The target was a putative Fe-Mo cluster-binding NifX family protein from Aquitalea, possibly a single domain of it.

Target sequence: MPTEIKIAIASQNRRTVSPHAGKCAHFWLLDSADGSCRSLLLSPAQLLCQGGDLADHPLRGVDVLLAASAGQALAQRLQQLGITLSLTTESEPQAAARQWLAGRRATPCQPGKGRCQSITGRT

Starting minibinder sequence: PSQAAMEAFHLRHEREFRRLLARKLARASSPGEAARLDHELWDAFFEAFFPVFERGGPDMSEDIRRILQ

Modelled complex:
Amino acid sequence: MPTEIKIAIASQNRRTVSPHAGKCAHFWLLDSADGSCRSLLLSPAQLLCQGGDLADHPLRGVDVLLAASAGQALAQRLQQLGITLSLTTESEPQAAARQWLAGRRATPCQPGKGRCQSITGRT
Amino acid sequence: PSQAAMEAFHLRHEREFRRLLARKLARASSPGEAARLDHELWDAFFEAFFPVFERGGPDMSEDIRRILQ
């Protein structure tokens, strides 16, 4: 049974990953189970920098949020809500999601190397 | 106003903004400057978008021109 991972990717211009996740109004919502990707447009009151309760927020239930940067206060608040904030240098949203998923599945330990390390195309 | 109305208003003006922004980015002196300008101008677009949409304004054409000069 596949494990569903819900990924939100900050993308103000819809084409590249955005910095300053707290200010971002537009996100791509990607579901790893079926590869679906949908647009989410936040209202002004729903911007993450507003600091409001996320209990009825469109991003509630997301497992990971990807952005080029975000403030430390936002990172701490997301962590408390069970949302992993992951910063990426990858500019293409779906590539950033694939990179995160690949890194998650490439555990630090590899048999036969004498020590654990990531399985990436490059460290 | 509904989520669908907000998305429709956004997509209508996003297309115009993107077309004009592409012309401005083509004149950037480097890929780094183009990326920085792109992020700044999209932030400005949303800053103008929300008030116009919330007050029921007719469109964003003057706002877009002002943002992109």

All structures and outcomes below were predicted by a model, and none was verified by experiment.

Trial 1 changed the binder's arginine 18 to methionine in helix 1 and aspartate 43 to asparagine in helix 2. The model rated the variant less likely to bind, and the starting design remained the parent sequence. Arg18 had hydrogen-bonded to the backbone of target Asn13, whereas methionine, which has no side-chain donor, only grazed target Arg15. Binder His10 also lost its hydrogen bond to target Arg14. Since Asn43 still bonded to target Gln12, position 18 was the likelier cause.

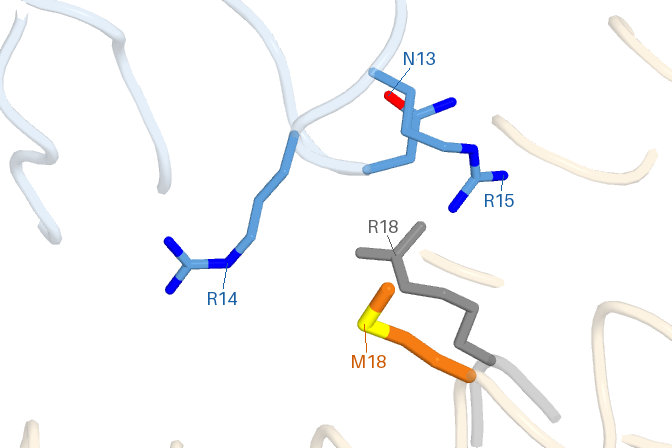
Arginine 18 to methionine near target Asn13, Arg14 and Arg15, with the old side chain gray, the new one orange and target residues blue. Only one of the repeated predictions is pictured each time, with dashes for its possible hydrogen bonds; the discussion ignores those that don't recur across predictions.

Trial 2, histidine 13 to glutamine in helix 1, left the predicted likelihood of binding about the same. Neither side chain made lasting contact with the target, and the parent sequence was kept.

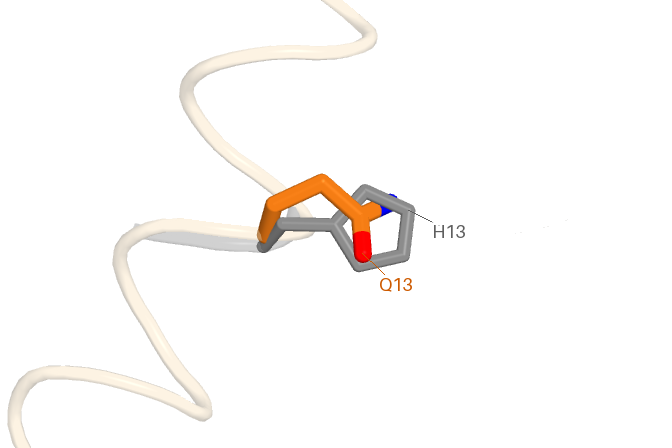
Histidine 13 to glutamine, with no target residue close enough to draw.

Trial 3 changed leucine 11 to tyrosine, also in helix 1. By the model, binding became less likely, and the substitution was dropped. Leucine had brushed target Arg14 and tyrosine made no stable contact, a difference too small to explain the result.

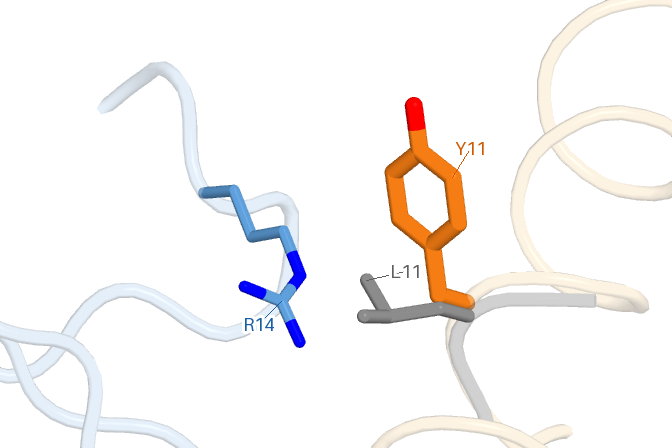
Leucine 11 to tyrosine beside target Arg14.

Trial 4 paired glutamine 3 to glutamate with glutamate 7 to arginine, early in helix 1. This variant was predicted to be less likely to bind and was set aside. Binder Gln3 had hydrogen-bonded to the backbone of target Leu41, a strand residue, and Glu7 had rested against the same leucine. Glu3, lacking an amide donor, merely skimmed target Leu40, and Arg7 held no contact. Either loss could have been responsible.

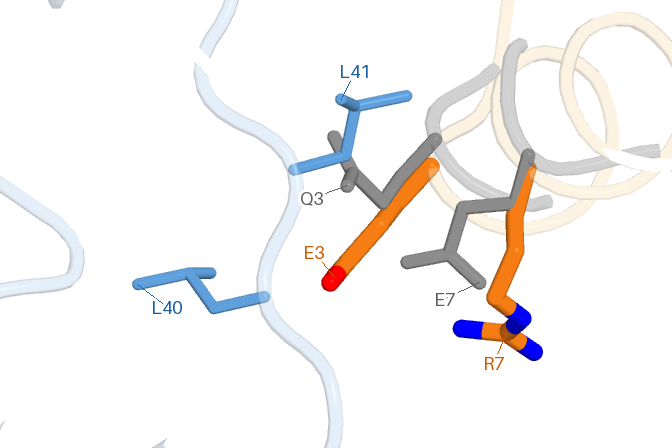
Glutamine 3 to glutamate and glutamate 7 to arginine, with target Leu40 and Leu41.

In trial 5, aspartate 38 to tyrosine in helix 2 made binding far less likely, by the model, and was rejected. Asp38 had hydrogen-bonded to Asn13 in an arginine-rich target loop. The variant could not be placed reliably, so its contacts were unknown, but a bulky ring plausibly fitted poorly where a short carboxylate had served.

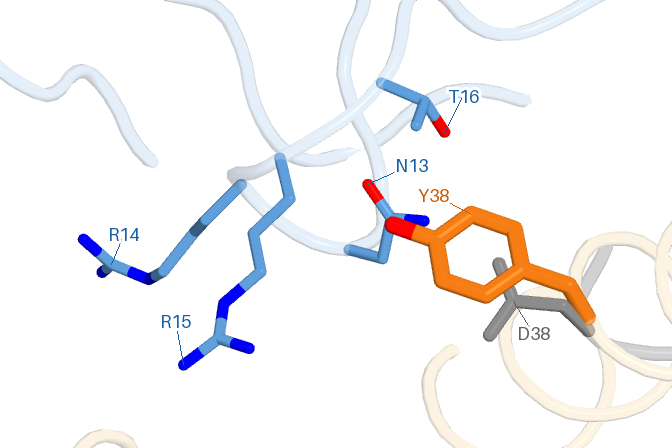
Aspartate 38 to tyrosine, overlaid on the earlier design's pose, with target Asn13, Arg14, Arg15 and Thr16.

Trial 6 changed proline 51 to alanine in helix 2. The model judged this design more likely to bind, and it became the parent sequence. Neither residue had a lasting target contact. Proline cannot donate a backbone hydrogen bond, so alanine may have steadied the helix next to binder Phe50, which lay against target Ala25, Ser43 and Pro44.

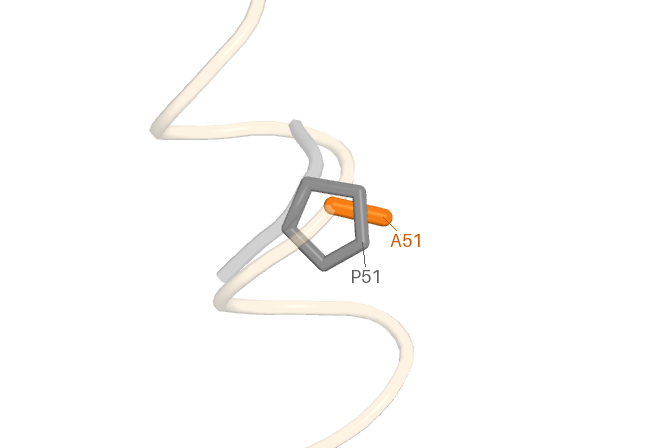
Proline 51 to alanine, with no target residue within drawing range.

Trial 7, tryptophan 42 to serine in helix 2, gave a design less likely to bind in the prediction, and it was not retained. The broad indole ring had lain against target Gln12 and Asn13, which serine hardly reached. Binder Arg18 also lost its bond to the backbone of target Asn13. The ring probably supported this whole patch, and a new salt bridge from binder Asp38 to target Arg15 did not compensate.

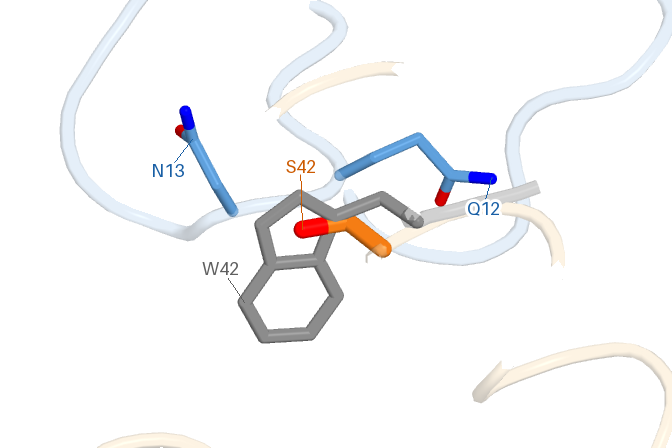
Tryptophan 42 to serine beside target Gln12 and Asn13.

Trial 8 combined histidine 10 to methionine in helix 1 with glutamate 54 to glutamine in helix 2. Binding became more likely, by the model, and both substitutions entered the parent sequence. Methionine lay against target Leu41 as histidine had, while Gln54 gave up a faint contact with target Pro44. A nonpolar chain may have suited the leucine, but the contacts offered no clear explanation, and neither substitution was tested alone.

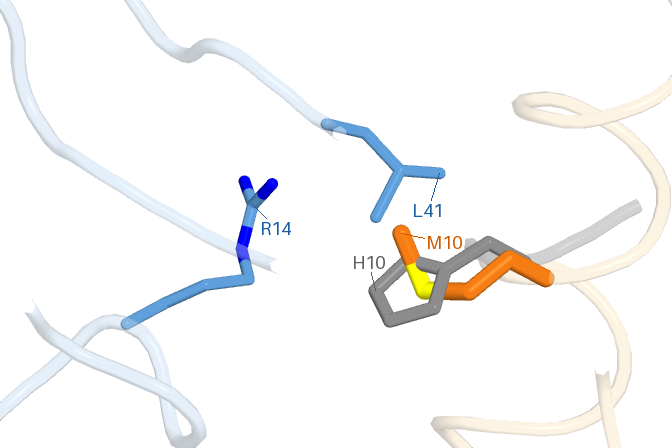
Histidine 10 to methionine, with target Arg14 and Leu41.

Trial 9 changed arginine 18 to glutamate. The model found the variant less likely to bind, so arginine stayed. Arg18 had sat near the like charges of target Arg14 and Arg15, yet glutamate formed no salt bridge with either. It only grazed target Asn13, whose backbone carbonyl would need a donor, and binder Phe49 lost contact with target Leu41. The hydrogen bond apparently mattered more than relief from repulsion.

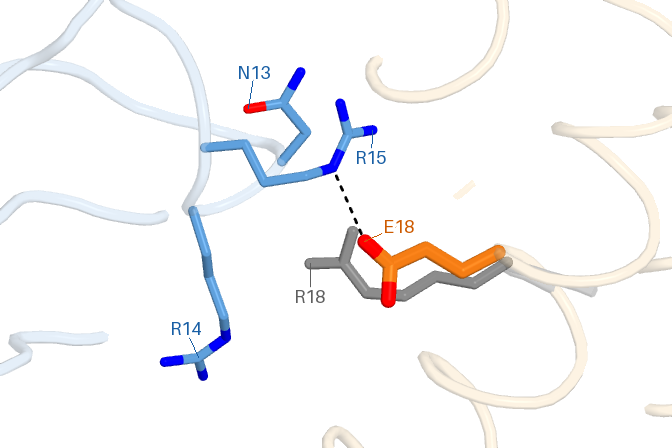
Arginine 18 to glutamate near target Asn13, Arg14 and Arg15.

In trial 10, glutamate 40 to arginine in helix 2 left the design about as likely to bind as before, by the model. Neither residue engaged the target, which probably explained why the charge reversal was tolerated. The parent sequence was unchanged.

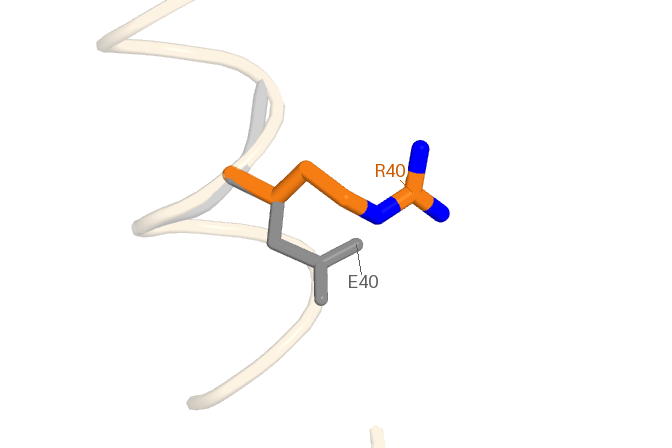
Glutamate 40 to arginine, with no target residue near enough to show.

Trial 11 changed phenylalanine 9 to tyrosine in helix 1. The predicted likelihood of binding fell, and phenylalanine was kept. The contacts gave no reason, as neither ring touched the target consistently. The added hydroxyl may have disturbed the binder's own packing.

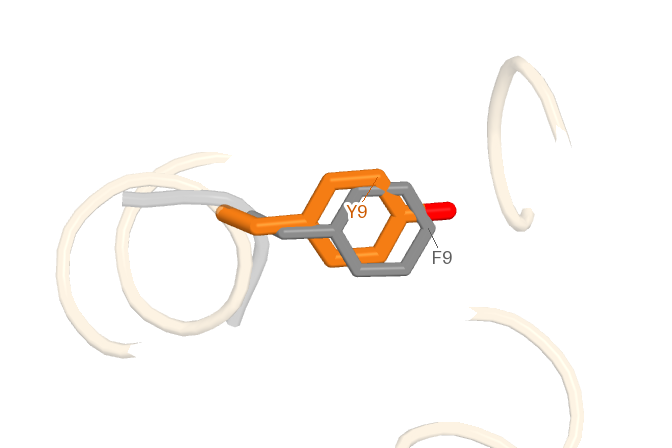
Phenylalanine 9 to tyrosine, with no target residue close enough to appear.

Trial 12 made two substitutions in helix 2, histidine 39 to aspartate and alanine 44 to proline. The model rated the result far less likely to bind, and both were discarded. Asp39 still lay against target Pro19, as histidine had, and position 44 made no stable contact in either design. A proline beside binder Trp42 and Asp43 may have distorted the helix, although a cost from Asp39 could not be excluded.

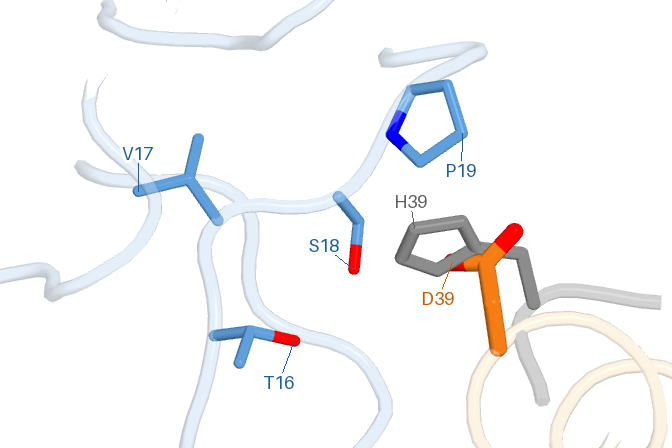
Histidine 39 to aspartate, with target Thr16, Val17, Ser18 and Pro19.

Trial 13 changed methionine 10 to serine in helix 1 and phenylalanine 49 to methionine in helix 2. This design was more likely to bind, by the model, and became the parent sequence. Both old side chains had pressed against target Leu41, and both replacements touched it only lightly. Less crowding around the leucine may have helped, but the contacts did not establish this or show which substitution mattered.

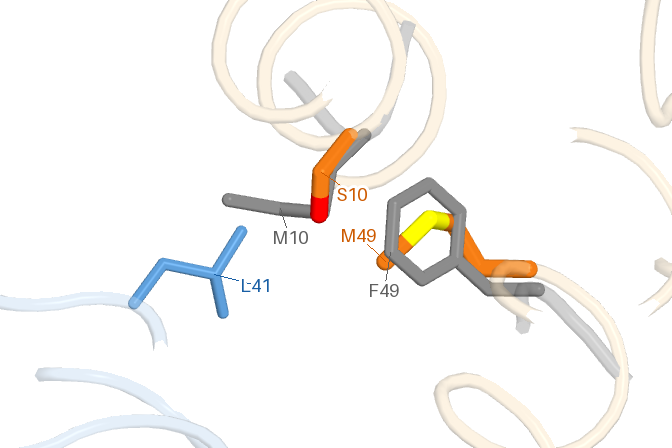
Methionine 10 to serine and phenylalanine 49 to methionine around target Leu41.

Trial 14 paired phenylalanine 46 to asparagine with phenylalanine 50 to tryptophan, both in helix 2. Binding was predicted to be far less likely, and the parent sequence stood. Phe46 had spanned target Gln12, Ala25 and Leu41. Asparagine hydrogen-bonded to target Gln12 and Arg14 but lost the leucine. Trp50 kept target Ser43 and Pro44 while losing Ala25 and Leu47, and binder Gln3 and Arg18 both lost their bonds to the target backbone. The new polar contacts seemed a poor exchange for the fit of the two phenyl rings.

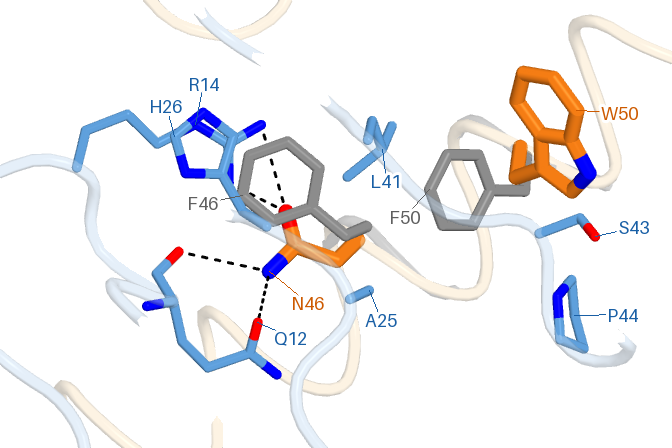
Phenylalanine 46 to asparagine and phenylalanine 50 to tryptophan, with the old binder overlaid on the new pose, near target Gln12, Arg14, Ala25, Leu41, Ser43 and Pro44.

Trial 15 combined glutamate 7 to isoleucine with aspartate 43 to asparagine. By the model, the variant was far less likely to bind, and it was abandoned. Glu7 had rested on target Leu41 and Asp43 had bonded to target Gln12, but no reliable arrangement emerged for the variant. Asn43 had preserved that bond in trial 1, which cast some suspicion on the branched isoleucine without isolating it.

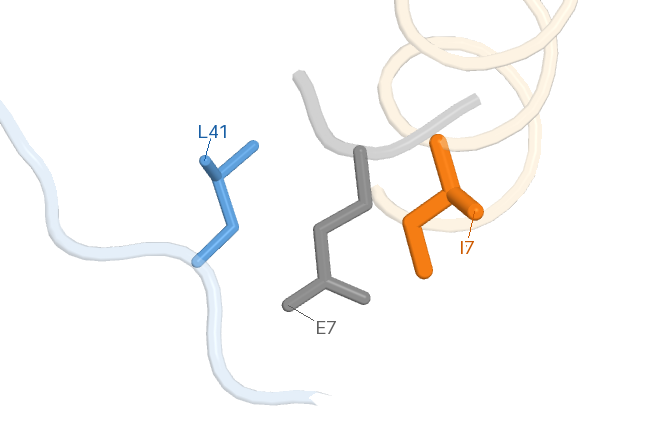
Glutamate 7 to isoleucine, overlaid on the earlier design's pose, beside target Leu41.

Trial 16 changed arginine 18 to glutamine and aspartate 43 to glutamate. The model judged binding far less likely, and neither substitution was kept. Gln18 lost the bond to the backbone of target Asn13 and only brushed target Arg15. Glu43 lay against target Lys23 instead of bonding to target Gln12. With one side chain shortened and the other lengthened, both hydrogen bonds may have depended on exact reach.

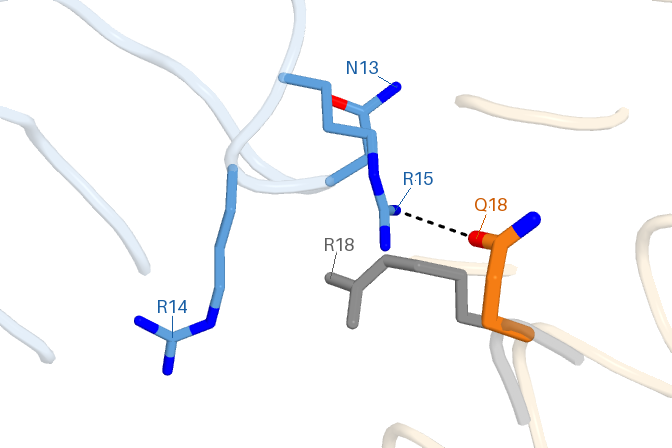
Arginine 18 to glutamine near target Asn13, Arg14 and Arg15.

The best design was that of trial 13, which was far more likely to bind than the starting design, by the model, and had a confidently predicted interface. It carried histidine 10 to serine (by way of methionine), phenylalanine 49 to methionine, proline 51 to alanine and glutamate 54 to glutamine.

Final sequence: PSQAAMEAFSLRHEREFRRLLARKLARASSPGEAARLDHELWDAFFEAMFAVFQRGGPDMSEDIRRILQ

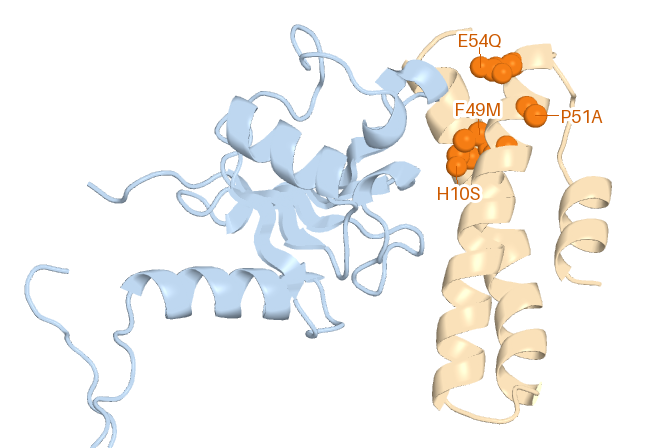
The final complex, with the target pale blue, the binder pale orange and side chains that differ from the start as orange spheres.

The predictions favored a binder that held two patches of this target. At the loop from target Gln12 to Arg15, they favored a long donor, Arg18, for the backbone of Asn13, short carboxylates at positions 38 and 43 for Asn13 and Gln12, and the broad ring of Trp42 across both. Binder Glu14 added a salt bridge to target Arg14, and His39 rested on nearby target Pro19. Around target Ala25, Leu41, Ser43 and Pro44, they favored phenyl rings at positions 46 and 50, the amide of Gln3 for the leucine's backbone, and packing from Met6 and Glu7. Light contact sufficed at positions 10 and 49.

The predictions disfavored bulk at position 38, a small residue at 42 and, probably, proline within helix 2. They also disfavored trading hydrogen bonds or aromatic packing for apparent charge complementarity: every variant that gained a salt bridge from binder Asp38 to target Arg15 was still modelled as less likely to bind.